Side-chain substitutions in a minibinder against glutamine amidotransferase

This site on glutamine amidotransferase mixes nonpolar side chains with polar and charged ones across strands, loops and a stretch of helix. A binder has to cover the nonpolar surface while compensating any polar groups it takes out of water. The candidate here is a 64-residue minibinder with two helices.

Target sequence: MTASLSAHALPVLILHTGDPNDTLRARHGGYGEQLRAAAGLAPEQAQIVPVFRGERPQAPSAYRAALITGSPAMVTDHEPWSEDTAQWLRTAAAAGLPMFGVCYGHQLLAYALGGEVGDNPAGREVGTQAITLTEAGLNDAMLQGMPEHFPAQTVHMQTLLRLTDGARVLARSAMDPHQLIRWTPTCYSAQFHPEFGAAFLREHLEYYAEPYGREGIDAQARAQAVGDTPQAATLLRRFLRTCAAA

Starting binder: GRTPEEEAEVARLRKRFKELNAQFMALMYRAYIEGNAGDKELFRQMEALAEQFWAIWDRLRALA

Predicted complex (target, then binder):
Amino acid sequence: MTASLSAHALPVLILHTGDPNDTLRARHGGYGEQLRAAAGLAPEQAQIVPVFRGERPQAPSAYRAALITGSPAMVTDHEPWSEDTAQWLRTAAAAGLPMFGVCYGHQLLAYALGGEVGDNPAGREVGTQAITLTEAGLNDAMLQGMPEHFPAQTVHMQTLLRLTDGARVLARSAMDPHQLIRWTPTCYSAQFHPEFGAAFLREHLEYYAEPYGREGIDAQARAQAVGDTPQAATLLRRFLRTCAAA
Amino acid sequence: GRTPEEEAEVARLRKRFKELNAQFMALMYRAYIEGNAGDKELFRQMEALAEQFWAIWDRLRALA
């Protein structure tokens, strides 16, 4: 007779899809680590799988939830690792695995589920932006207690151009009407970055000031306007508590 | 492919968008950075600007 081991503490998968430039990564960590910290997960509670380097996660049943990081990659480039990851997401969604995609992960999850990703008609959204909950967002259990308006860090060029029939838009910004989506009762995604601190976004804007200037973005003015985003920072912990309790 | 008239419209909409965004960000700064999150007039003004942004977004998408 073998004593039953506790299985209630299955790890959270972090699908690591990319990293910031070397300067930002050295100062602030890679995107996998940033997402783990923002989710309130100790290292032993998460498995960070660098899919962008060709590594593959285990089957969805090995995890209690999956989080998907941002990336400098574009979903629309259809890199082989990105397509493989989208297929894994389809399988995980069909299995009922709770999932939360951030930025690139938001777009990849949308693509995997049948939505359309492409260039934001409004152009690049970068900076601290106001997020506004929709009526569906105000009534969503995962968002209970969130204010109707809150600031969030944004860095993206692409957006969701078309959603699926079952998707619900939970939040919008002025530059992107698809900031927070509920795809299923346990699958969510955000275009904004709940994991980014003000220092990271400020340094990102400073680093990319010249190329953003060529796009008509005054990156230094945007950097001066960067603020703390404490409500958005709770989002991944809220998701895990609500949809993927240990 | 946009026509020359549609290209001019996109240019006007993007310019208007930048002007509205500057106003919106000033209100957001006052509400959340300067600690006026209880000021209902700021949020009413933000919502009015957001409606204009979303209308522009829809039109820009239609012109894409």

All structures are computed, and calculation rather than measurement decides whether a substitution strengthens binding, weakens it or leaves it unchanged. Every substitution is in the binder, and each mutant is made from and compared with the current lead, initially the starting design.

The first mutant, W57→F/R61→F, places phenylalanines a turn apart on helix 2. The original residues have no assignable partners, because the starting design has no reliable placement on the target. The result is a predicted loss. The mutant's placement is also uncertain, so contacts cannot explain it.

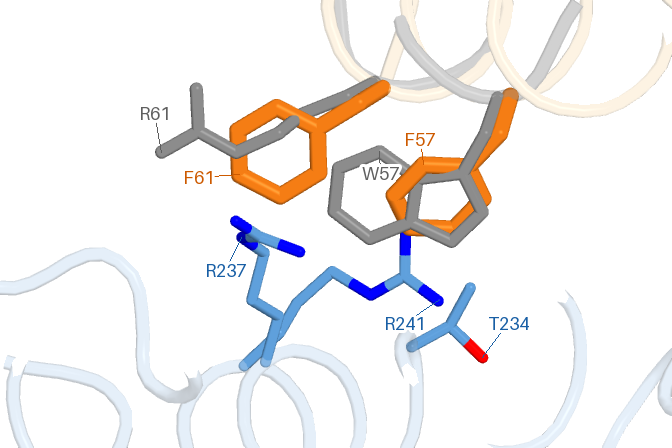
W57→F/R61→F near target T234, R237 and R241, with the old binder laid onto the new pose, old side chains gray, new ones orange and target residues blue. Each close-up shows one of several predicted models, with close polar atoms joined by dashes; a bond that most other predictions lack is treated as absent in the text.

W57→V exchanges the same tryptophan, its partners unknown, for a small branched side chain. The modelled interaction gets weaker. No dependable binding geometry emerges, although the loss of a broad aromatic surface may matter.

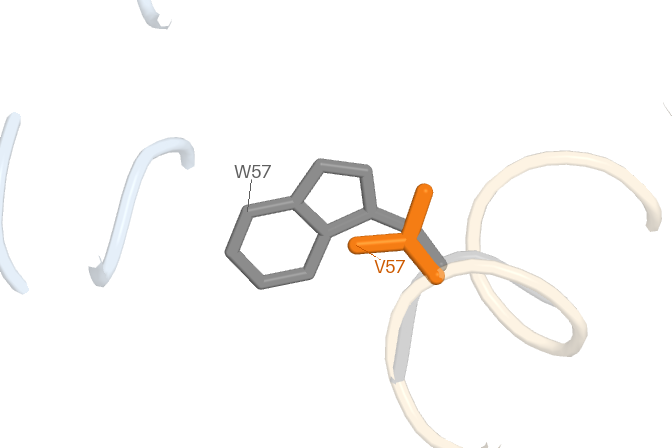
W57→V, with the old binder laid onto the new pose and no target residue near enough to draw.

W54→V shrinks the other tryptophan of helix 2, which likewise has no defined contacts. Predicted binding falls. The binder's position remains unsettled, leaving the structural cause open.

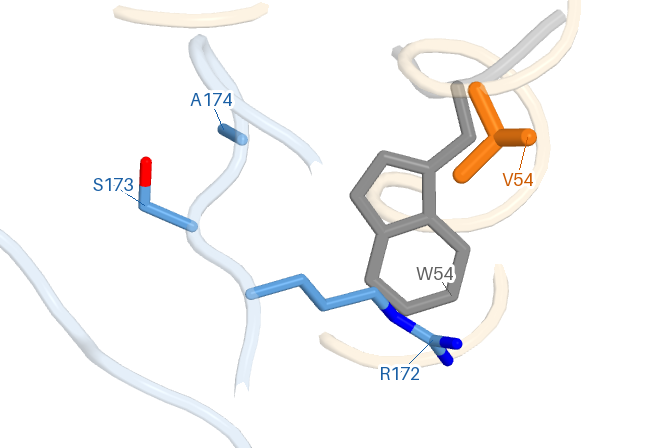
W54→V with target R172, S173 and A174.

W57→I replaces the still unplaced indole with a branched side chain one carbon larger than valine. This too gives a predicted loss, with no trustworthy contacts. Since phenylalanine, valine and isoleucine all fall short, hydrophobicity alone seems insufficient here.

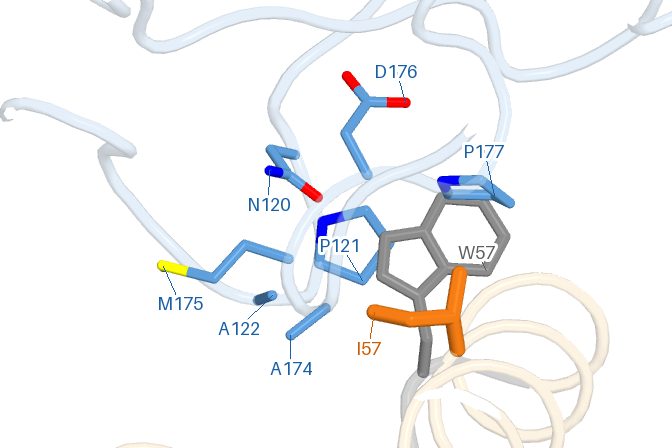
W57→I with target N120, P121, A122 and A174 through P177.

A64→R lengthens the binder's last residue, a loop alanine with no established partner. The modelled interaction gets stronger, and the mutant becomes the current lead. Contacts can now be read: R64 forms a salt bridge with target E116 and rests against target L161. A long, basic side chain plausibly reaches surface that alanine cannot.

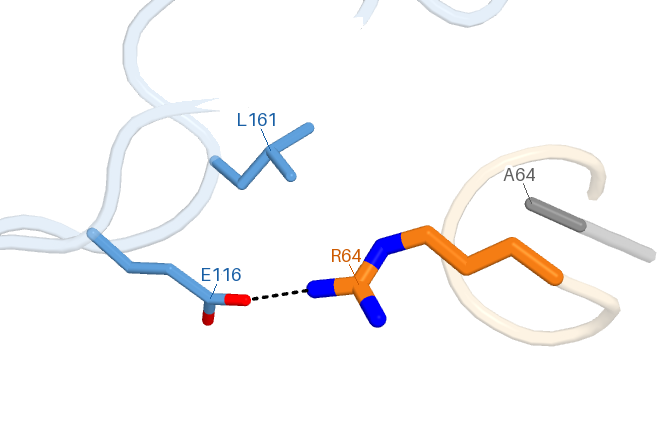
A64→R with target E116 and L161.

E47→D shortens a helix 2 glutamate that lies against target H149 and hydrogen-bonds to it, close to the like charge of target E148. A predicted gain follows, and the substitution is carried forward. D47 only grazes target T132 and H149, while binder M28 loses contact with target T128. Reduced repulsion between the acids could contribute, but the contacts offer no firm explanation.

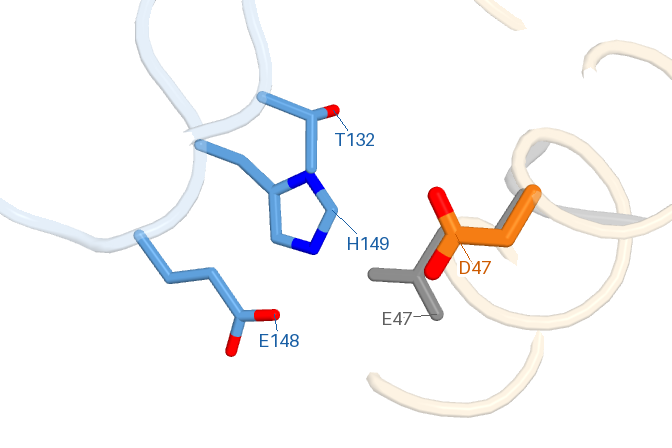
E47→D with target T132, E148 and H149.

F24→H/R61→V alters both helices: F24 on helix 1 touches target A174, and R61 on helix 2 leans on target L161. Together they strengthen the modelled interaction, making this mutant the current lead. H24 stays against target A174, and V61 meets target P121. A compact nonpolar side chain may suit the proline ring, and histidine keeps a flat face for the alanine, but neither substitution can be credited separately.

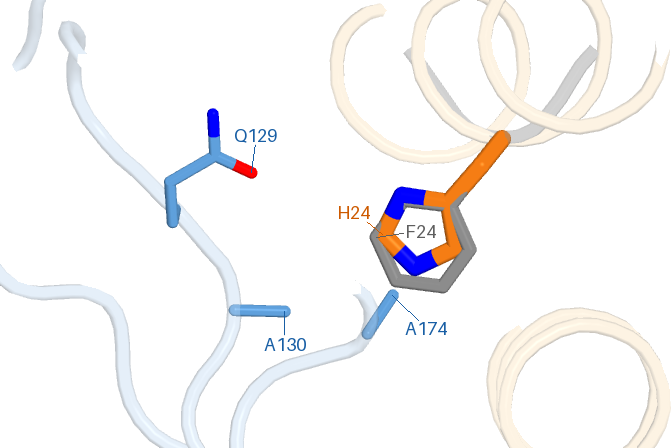
F24→H with target Q129, A130 and A174.

M46→V replaces a helix 2 methionine that only brushes target A130. The outcome is a predicted loss, so methionine stays. V46 makes the same marginal contact, which leaves the difference unexplained at the interface. Valine's branching next to the backbone may make the helix less stable.

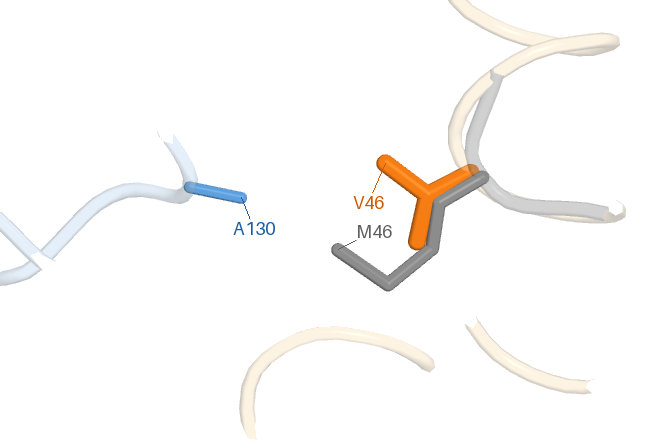
M46→V with target A130.

W57→R acts on a tryptophan that, in the current lead, hydrogen-bonds to target N120 and nestles against target P121, P177 and H178. Modelled binding weakens. R57 keeps the bond to target N120 and the proline contacts, and adds hydrogen bonds to target T159 and the backbone of target L160, but it loses target H178. Elsewhere, binder W54 gains a hydrogen bond to the backbone of target A174, and binder D47, which sits near target E148 in the current lead, no longer does so. These apparent benefits probably cannot repay the loss of the indole's fit and the cost of partly burying a charge.

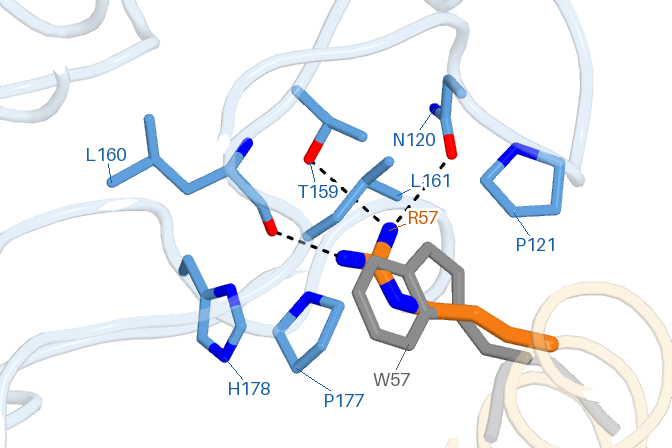
W57→R with target N120, P121, T159, L160, P177 and H178.

In R14→I/A50→I, the helix 1 arginine being replaced hydrogen-bonds to the backbone of target P121, and the helix 2 alanine sits against target A174. The pair produces a predicted loss. I14 scarcely reaches target P121 and I50 has no persistent target contact, although binder F17 now touches target M175. Either the missing hydrogen bond or excess bulk at position 50 could be responsible.

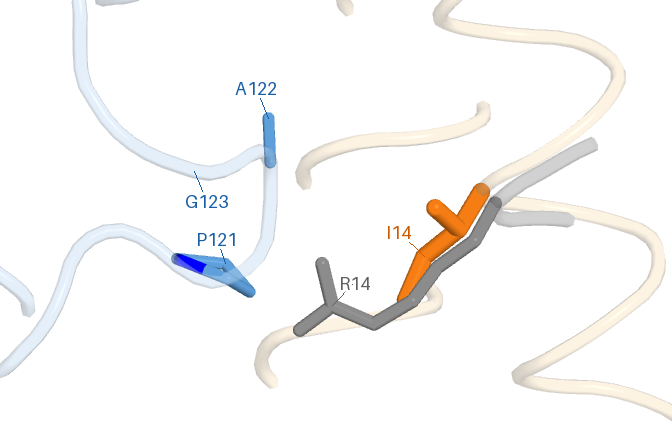
R14→I with target P121, A122 and G123.

Y32→M puts a flexible thioether in place of a helix 1 ring that covers target A130, F150 and P151. Predicted binding is essentially unchanged, and the current lead keeps tyrosine. M32 retains those partners and adds target H149, while binder I33 parts from target A225 and binder A50 from target A174. The patch appears to accept either large side chain, with the shifts in packing perhaps cancelling out.

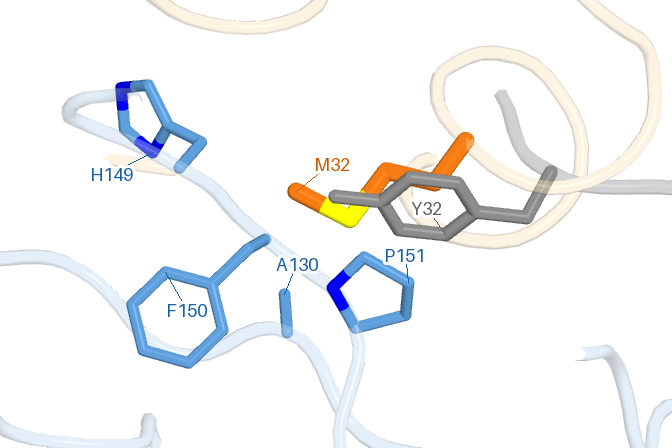
Y32→M with target A130, H149, F150 and P151.

F43→R introduces a charge where a helix 2 phenyl ring lies against target H149. The predicted loss is large. R43 still touches that histidine and also hydrogen-bonds to it, while binder F17 gains target M175 and binder Y32 gains target H149. Binder D47 moves away from target E148, but binder I33 and A50 lose target A225 and A174, respectively. The contacts alone do not account for so large an effect; a neutral ring may be much cheaper to remove from water here than a guanidinium group.

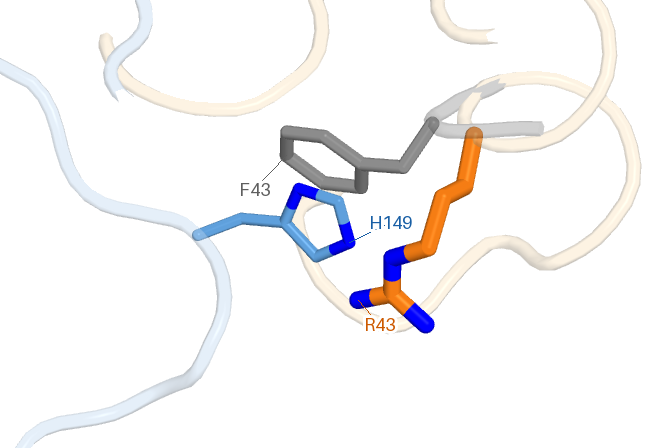
F43→R with target H149.

F53→M exchanges another helix 2 phenylalanine, this one in contact with target A174. The modelled interaction gets much stronger, and the mutant takes over as the current lead. M53 still meets target A174, and the new contacts arise elsewhere: binder F17 settles against target M175, and binder W54 against target S173 and A174. The slimmer, flexible methionine probably lets the surrounding side chains seat more closely.

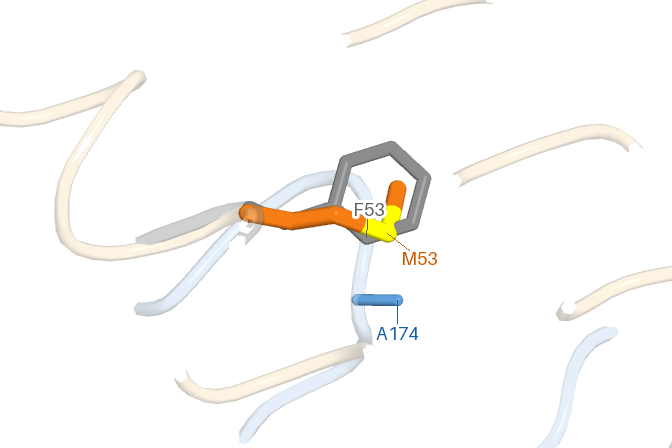
F53→M with target A174.

M28→L puts a branched side chain in place of a helix 1 methionine resting on target A130. Modelled binding holds about level, and methionine is retained. L28 touches target Q129 as well as A130, while binder Y32 loses its hydrogen bond to the backbone of target F150. Either medium-sized nonpolar residue seems able to fill this space.

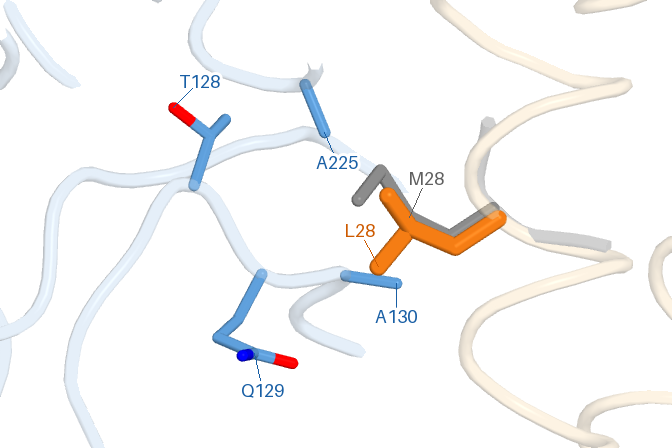
M28→L with target T128, Q129, A130 and A225.

R64→K keeps the positive charge of the terminal arginine, which pairs with target E116 and lies along target L161. There is no appreciable predicted gain or loss, so arginine remains. K64 keeps the leucine contact without the salt bridge. This suggests that reach, and perhaps charge in general, matters more than that particular ion pair.

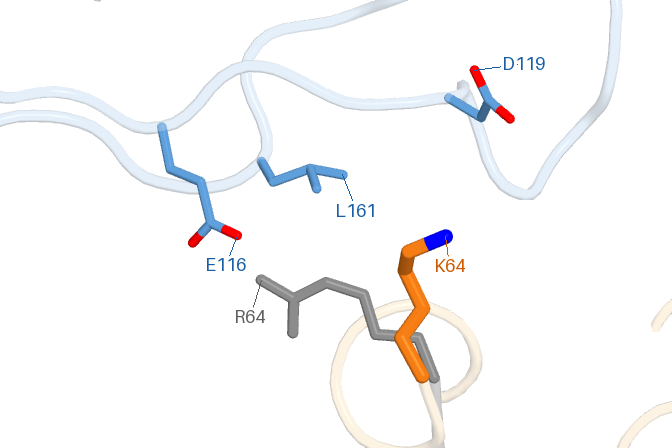
R64→K with target E116, D119 and L161.

The best design overall carries F24→H/E47→D/F53→M/R61→V/A64→R. It shows a large predicted gain over the start, and its interface is modelled with confidence.

Final binder: GRTPEEEAEVARLRKRFKELNAQHMALMYRAYIEGNAGDKELFRQMDALAEQMWAIWDRLVALR

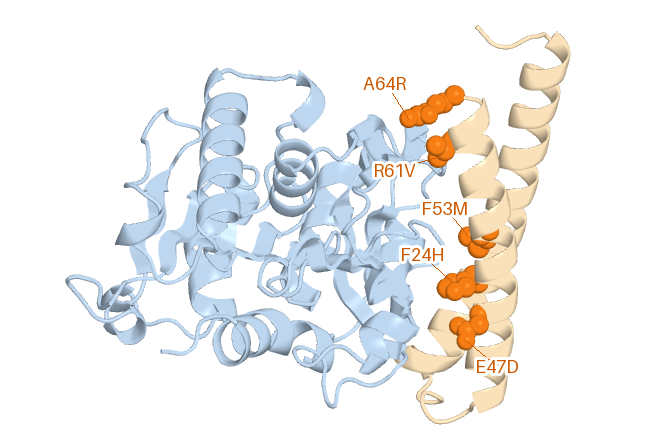
The final complex, with the target pale blue, the binder pale orange and side chains that differ from the start as orange spheres.

For this target, the predictions favor a broad, mostly nonpolar face spanning both binder helices. Binder H24, A50, M53 and W54 gather around target A174, with binder F17 and N21 against target M175, and flexible methionine is strongly preferred to phenylalanine at position 53. Tryptophan is favored at 54, where it covers target R172, S173, A174 and P177 and hydrogen-bonds to the backbone of target S173. It is also favored at 57, where it combines wide packing with a hydrogen bond to target N120. Nearby, binder L60 and V61 cover target P121, while binder M25, Y29 and I33 meet the target helix at R222 and A225; none of these is tested by a substitution of its own.

The models also favor phenylalanine at binder position 43 against target H149, and aspartate over glutamate at 47, even though D47 in the final complex hydrogen-bonds to target H149 and lies near target E148 much as glutamate does. They allow tyrosine or methionine at 32, methionine or leucine at 28, and arginine or lysine at 64 beside target L161. They disfavor arginine at 43 above all, along with valine at 46 or 54, paired isoleucines at 14 and 50, and every replacement tried for W57, even one that adds hydrogen bonds.